The site on this bacterial DUF503 domain-containing protein poses a mixed chemical problem. Its strands expose hydrophobic side chains and backbone groups, while the neighbouring loops and helix carry both acids and bases. A binder has to cover the nonpolar surface without leaving polar groups buried and unpaired.

Target sequence: MIIGSCSIELHLPESESLKDKRQIIKSVKDRIRNKFNVSIAEVDGNDLWQRAVLAACVVANDKKFANQVLAQVVEQVKRERSVVLLDYHLEIY

Starting design, a helical minibinder of 89 residues: EKKVAAEELKKILKEAVELPSQERNRFYRKIVDMAEEYFRERGEEKAELRFNRRLYKAFQGAKTGDDAPFDELTEEEAELMLKFAKKAQ

A model of the two together, with the target as the first chain:
Amino acid sequence: MIIGSCSIELHLPESESLKDKRQIIKSVKDRIRNKFNVSIAEVDGNDLWQRAVLAACVVANDKKFANQVLAQVVEQVKRERSVVLLDYHLEIY
Amino acid sequence: EKKVAAEELKKILKEAVELPSQERNRFYRKIVDMAEEYFRERGEEKAELRFNRRLYKAFQGAKTGDDAPFDELTEEEAELMLKFAKKAQ
């Protein structure tokens, strides 16, 4: 049993409220869940309504596949025009 | 003997943080887009992430009057960020 995880740190420069942040983050999460077989949630970022940390997880039987899926999730985040990627960390168990 | 690029950059960003939010966000996005193109051409993903973090901190410092983010920039980072900021104006 292989478990992959990644944490994704974001800045939301266009967000002007918690409502804006919630809408932006929901949209990003929905697109990722629709494209990839991953569990994804916001797990941190309460400091500012312009910051968020997302976490994505995948269950697989192959480390290479888990890594490829999570790498693709990060690439999708880079294409999201409403956020700026600040950092990410990938771990395979 | 302070970094000339970092001092020029600080002046530009201090003006930018005073812009109406729509203009400020457009300015910010242009810099991010230029950095993305620059680092992608060179295959330097880690440098792009570092640049984005430094840009974020520089904007916050310009807003609050905190110079530390500008002092932490290397000469190369300051020159590159200044180049993009001038083009984004």

All structures here are predicted, and every change in binding is computed from them rather than measured. Each trial modifies the template, meaning the best design so far.

## Trial 1: K83E

Binder K83, on helix 5, has no stable contact with the target. For K83E, the predicted call is no real difference. The glutamate makes no stable contact either, which probably explains why the charge reversal is tolerated. The template stands.

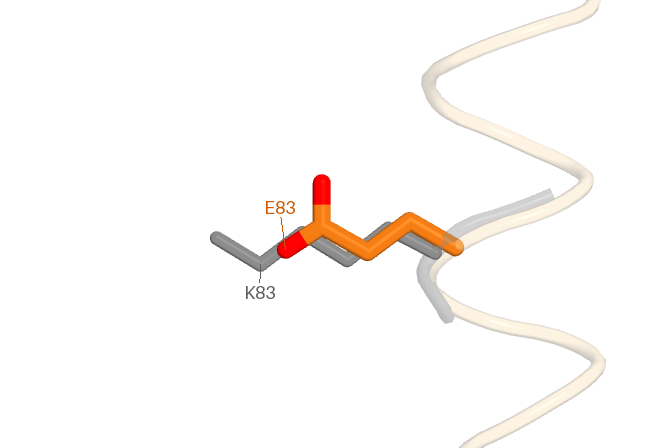
Binder K83E, with the old side chain gray and the new one orange; target residues, blue in other close-ups, are too distant to appear. Here and below, any dashes link polar atoms that lie close in one sampled model; the text goes by what most predictions agree on, which may be fewer bonds.

## Trial 2: N25R, Y56E, Q60F

Binder N25, on helix 2, rests against target E14. On helix 3, Y56 lies against target H11 and R51, and Q60 grazes target L48. The trio enters as a predicted regression from the template. No reliable binding arrangement emerges, so contacts cannot apportion the blame.

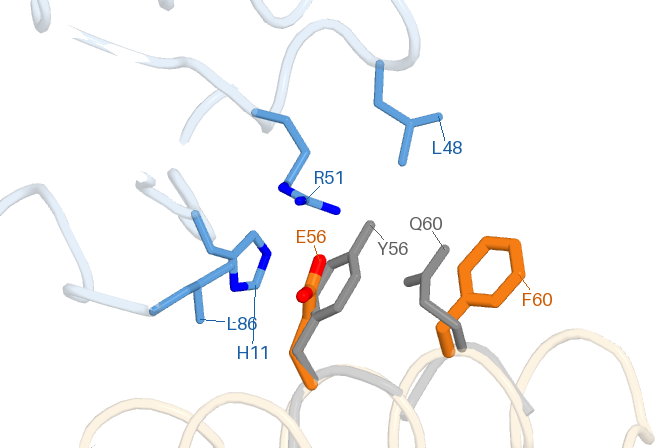
Y56E and Q60F overlaid on the template's pose, with target H11, L48, R51 and L86.

## Trial 3: Y56S

This substitution removes only the binder ring that meets target H11 and R51. The computed verdict is a loss. The binder sits differently, with serine against target P13, suggesting that the broad tyrosine helps set its orientation.

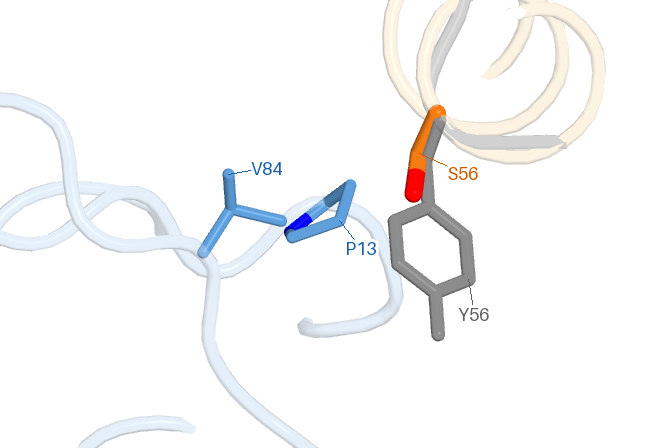
Y56S with target P13 and V84, the old binder overlaid on the new pose.

## Trial 4: E45N

Binder E45, on helix 3, forms a salt bridge with target K78, packs against and hydrogen-bonds to target Y88, and lies near the target's like-charged E75. The predicted call on E45N is far worse. The variant cannot be placed with confidence; asparagine may be too short to engage the lysine and tyrosine.

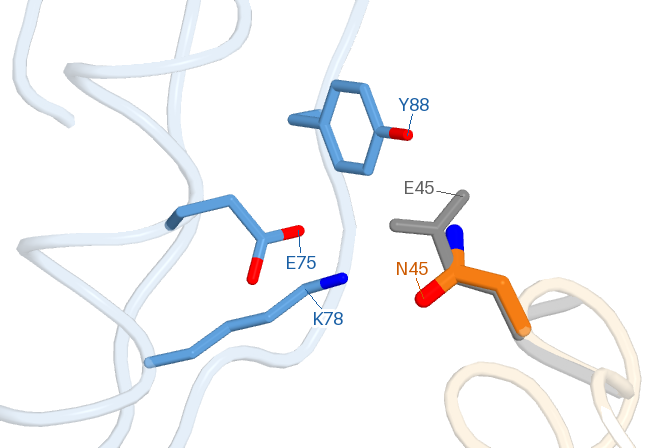
E45N overlaid on the template's pose, with target E75, K78 and Y88.

## Trial 5: N25G, K57E, Q60K

Binder N25 contacts target E14, Q60 skims target L48, and K57, on helix 3, has no lasting partner. This set enters as a large predicted improvement and becomes the template.

Glycine only brushes target E14, and neither E57 nor K60 holds a contact. Binder S21 gains packing against target E16, and binder Y56 takes over from R53 against target L86. A subtle reseating may help, but no single substitution can take the credit.

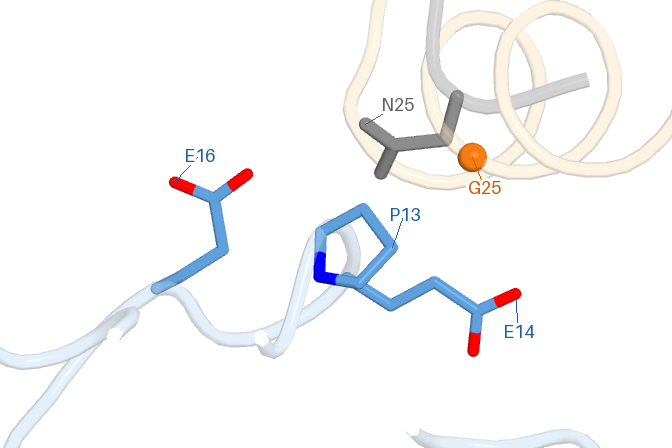
N25G with target P13, E14 and E16.

## Trial 6: S21A

Binder S21, on helix 2, leans on target E16 and hydrogen-bonds to it. The modelled verdict on S21A is neutral, so serine stays. Alanine keeps the packing without the bond, implying that the hydroxyl adds little.

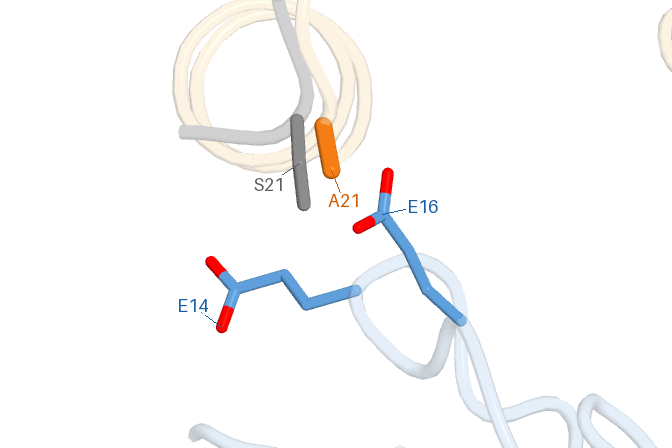
S21A with target E14 and E16.

## Trial 7: Y28V

Binder Y28, on helix 2, lies across target H11, P13 and V84, hydrogen-bonding to the histidine. The predicted call on Y28V is far better, and it joins the template.

Valine keeps only the contact with target P13, and binder S21 loses its hydrogen bond to target E16. These losses do not explain the gain; perhaps the bulky ring crowds a space that suits a compact hydrophobe.

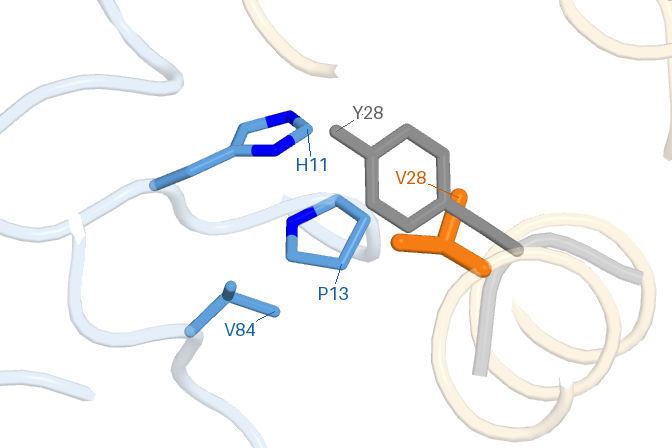
Y28V with target H11, P13 and V84.

## Trial 8: V28K, Y56E, F59K

Binder V28 sits on target P13, Y56 covers target H11, R51 and L86, and F59, on helix 3, just reaches target H11 and Q50. The combination enters as a large predicted regression. No dependable pose results. Burying charges in place of nonpolar surface is plausibly costly, though the individual effects are unresolved.

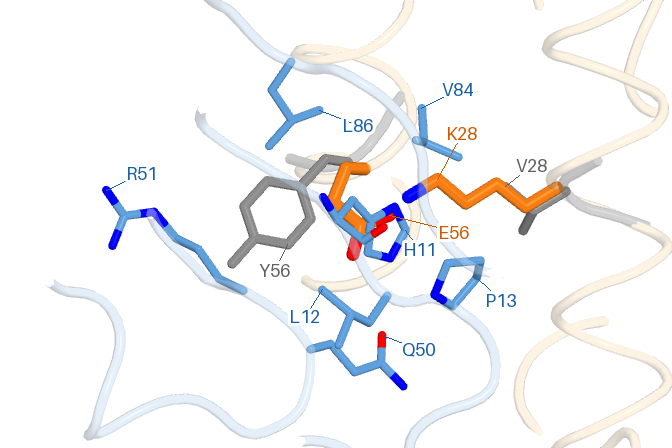
Y56E and V28K overlaid on the template's pose, with target residues including H11, P13, R51 and L86.

## Trial 9: N52V

Binder N52, on helix 3, packs against target V84 and hydrogen-bonds to the backbone of target L85. The computed verdict on N52V is a large loss.

Valine only grazes target V84, L85 and L86, and binder E45 stops packing against target Y88. Despite its hydrophobic side chains, this strand appears to need a polar partner for its backbone, which valine cannot supply.

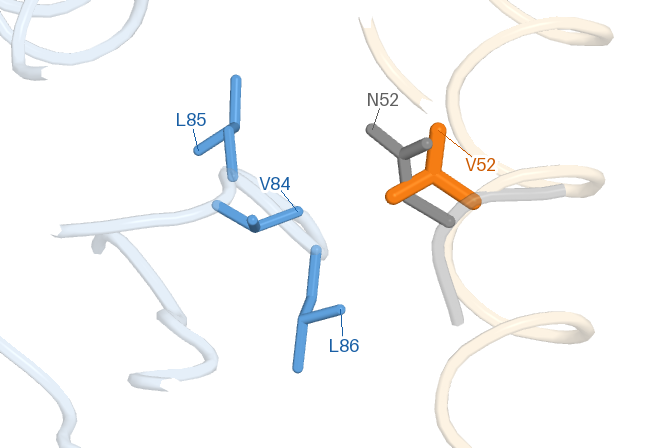
N52V with target V84, L85 and L86.

## Trial 10: S21E

Binder S21 now simply rests against target E16. The predicted call on S21E is far worse. Glutamate keeps that contact but brings negative charge close to target E16 and D20. Since alanine is tolerated in the earlier template, repulsion is a likelier cause than the missing hydroxyl.

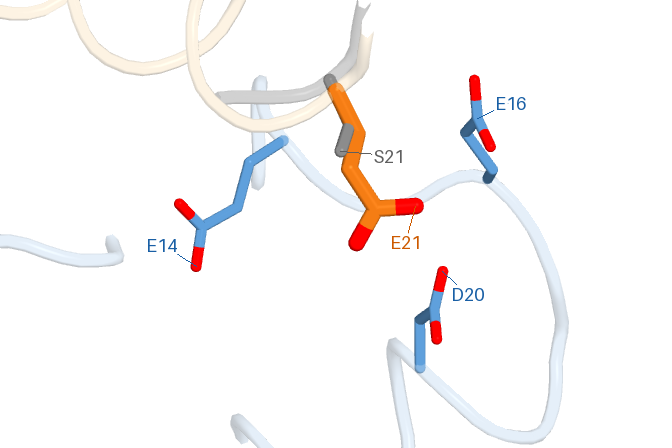
S21E with target E14, E16 and D20.

## Trial 11: Y56S

Y56S returns in a template where the binder's tyrosine covers target L86 as well as H11 and R51. It enters as a large predicted regression. Again the pose shifts and serine meets target P13, supporting the idea that the ring seats the binder.

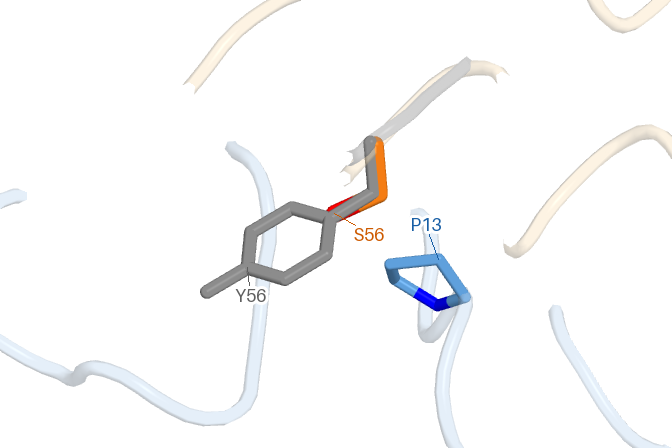
Y56S with target P13, the old binder overlaid on the new pose.

## Trial 12: E45F

Binder E45 still engages target K78 and Y88, close to target E75. The modelled verdict on E45F is neutral, and glutamate stays.

Phenylalanine packs against both partners, while binder E36 and E48 form salt bridges with target K78. Position 45 apparently can do without charge if it keeps the packing and other acids pair with the lysine.

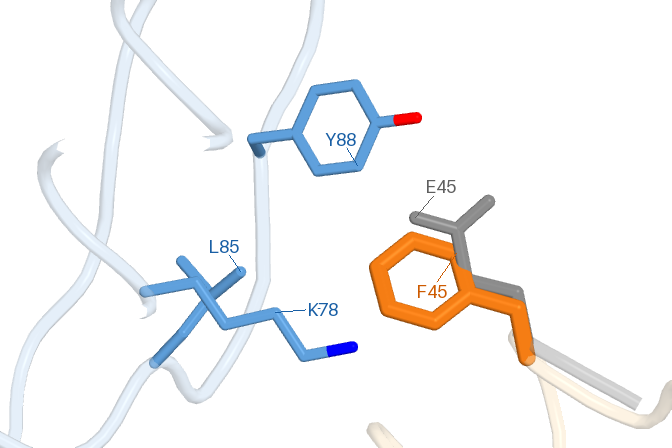
E45F with target K78, L85 and Y88.

## Trial 13: R24E, R29W, F59Y

On helix 2, binder R24 packs and forms a salt bridge with target E16, and hydrogen-bonds to the target's P13 backbone. Binder R29 lies against target R81 and hydrogen-bonds to the backbone of target E80, R81 and V83. Binder F59 skims target H11 and Q50. The predicted call is far worse.

Neither E24 nor Y59 holds a contact. Tryptophan spreads over target P13, E14 and R81 through V84 without the backbone bonds. Broad packing seems not to repay the lost polar interactions, though no substitution is isolated.

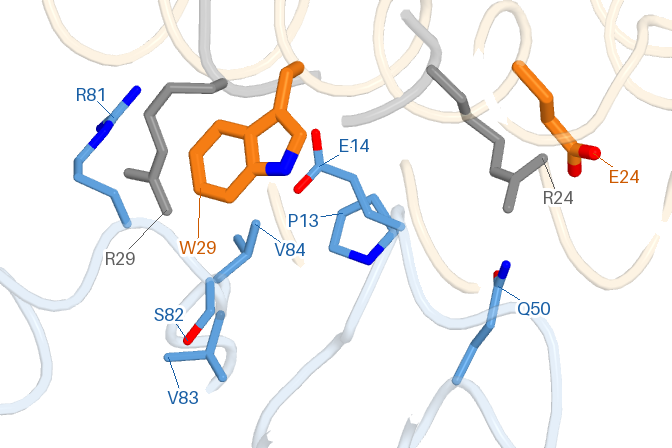
R29W and R24E with target P13, E14, Q50 and R81 through V84.

## Trial 14: R24L, E45R, F59R

Binder R24 holds target P13 and E16, E45 engages target K78 and Y88, and F59 brushes target H11 and Q50. Together the substitutions enter as a predicted regression.

Leucine finds no stable partner. Binder R45 pairs with target E75 but approaches the target's positive K78, which binder E48 picks up. Binder R59 hydrogen-bonds to target H11 and the P13 backbone, while binder R29 loses its bond to target E80. The losses and repulsion presumably outweigh the new bonds.

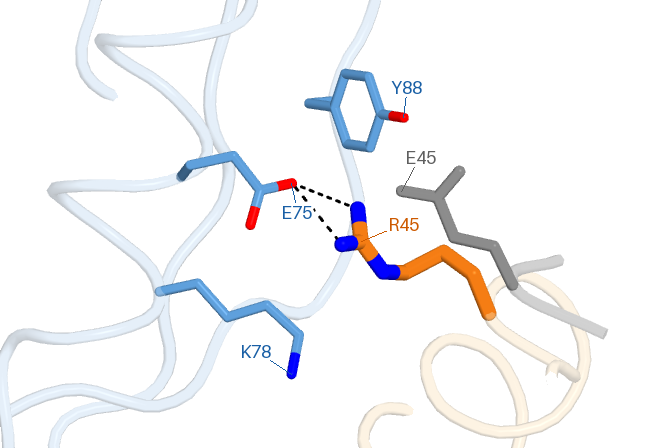
E45R with target E75, K78 and Y88.

## Trial 15: R29S

This trial isolates the binder arginine that grips the target backbone at E80, R81 and V83. The computed verdict is a loss. Serine scarcely reaches target R81, and binder E45 loses its salt bridge to target K78. The loop probably favors arginine's reach and multiple hydrogen-bond donors.

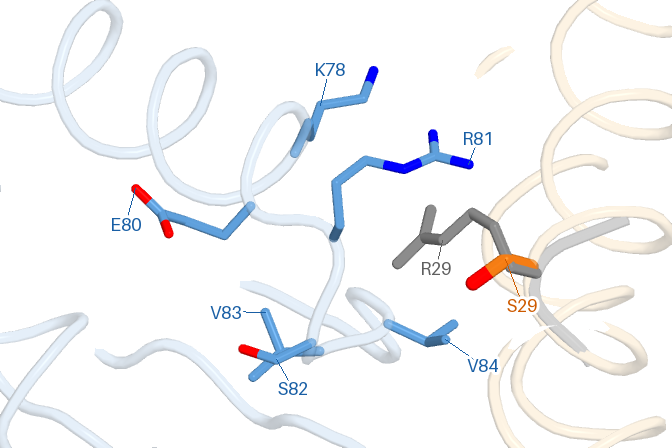
R29S with target K78 and E80 through V84.

## Trial 16: G25N

Binder G25 lightly touches target P13 and E14, and G25N restores the starting residue. The predicted call is no real difference, so glycine stays. Asparagine meets target E14 and hydrogen-bonds to the target's R81 backbone, and binder S21 also gains contact with E14. Glycine thus seems dispensable in this template, leaving the gain in trial 5 unassigned.

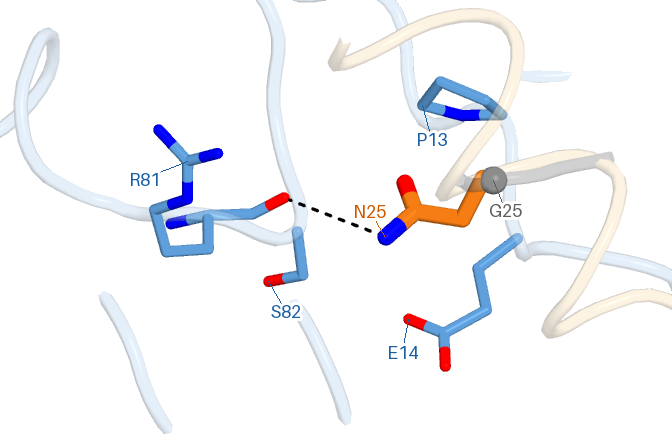
G25N with target P13, E14, R81 and S82.

## Trial 17: R29F, E45K, R53E

Binder R29 bonds to the target loop around R81, E45 engages target K78 and Y88, and R53, on helix 3, now forms a salt bridge with target E9. The set enters as a large predicted regression. With no trustworthy pose, lost backbone bonds and repulsion from target K78 and E9 remain only possible causes.

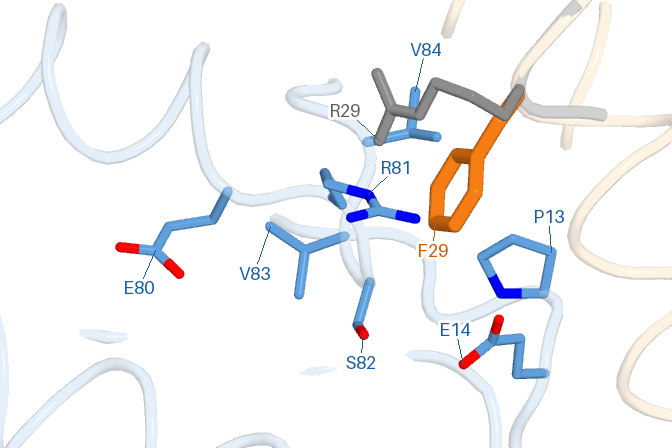
R29F overlaid on the template's pose, with target P13, E14 and E80 through V84.

## Trial 18: R53A

This substitution removes just the binder arginine paired with target E9. The modelled verdict is neutral, and the template stands. Alanine only brushes target L86, so the salt bridge appears to add little, perhaps because water competes for both charges.

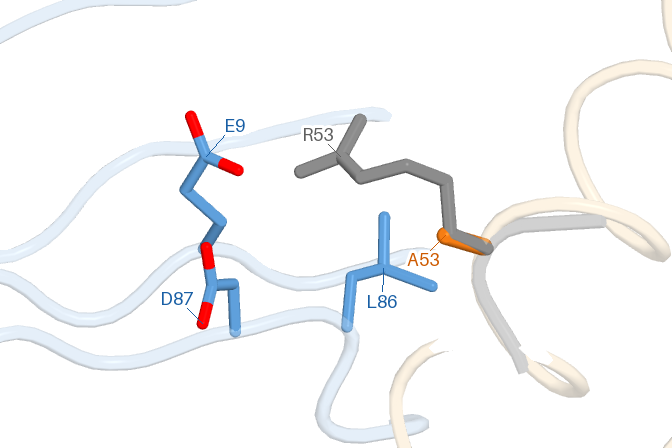
R53A with target E9, L86 and D87.

## The design and the site

The best design is the template from trial 7. It carries N25G, Y28V, K57E and Q60K, has a confidently modelled interface, and is predicted to bind far better than the start.

Final sequence: EKKVAAEELKKILKEAVELPSQERGRFVRKIVDMAEEYFRERGEEKAELRFNRRLYEAFKGAKTGDDAPFDELTEEEAELMLKFAKKAQ

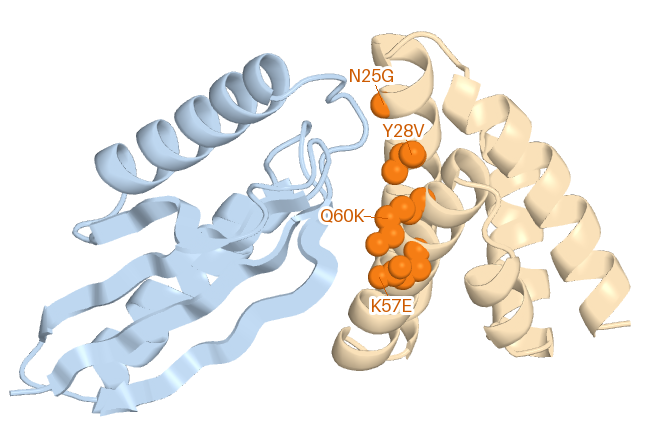
The final complex, with the target pale blue, the binder pale orange and the side chains that differ from the start as orange spheres.

The predictions favor a binder whose helices 2 and 3 combine well-sized packing groups with hydrogen bonds to the target's backbone. They prefer compact valine at binder position 28 against target P13, and tyrosine at 56 over target H11, R51 and L86. For the backbone bonds, they favor asparagine at 52 facing target L85 and arginine at 29 facing the target's E80 to V83 loop. Position 45 appears to need enough reach for target K78 and Y88, which glutamate and phenylalanine both offer.

Binder R24 looks worth keeping beside target E16, although it is only changed in combination. Binder V32 and L49 cover the target's hydrophobic strand but are untested, while binder positions 25, 53 and 83 show some latitude. The predictions favor a small neutral residue at 21 and argue against an acid there, short polar replacements at 29, 45 or 56, and trading the backbone bond at 52 for a hydrophobic side chain.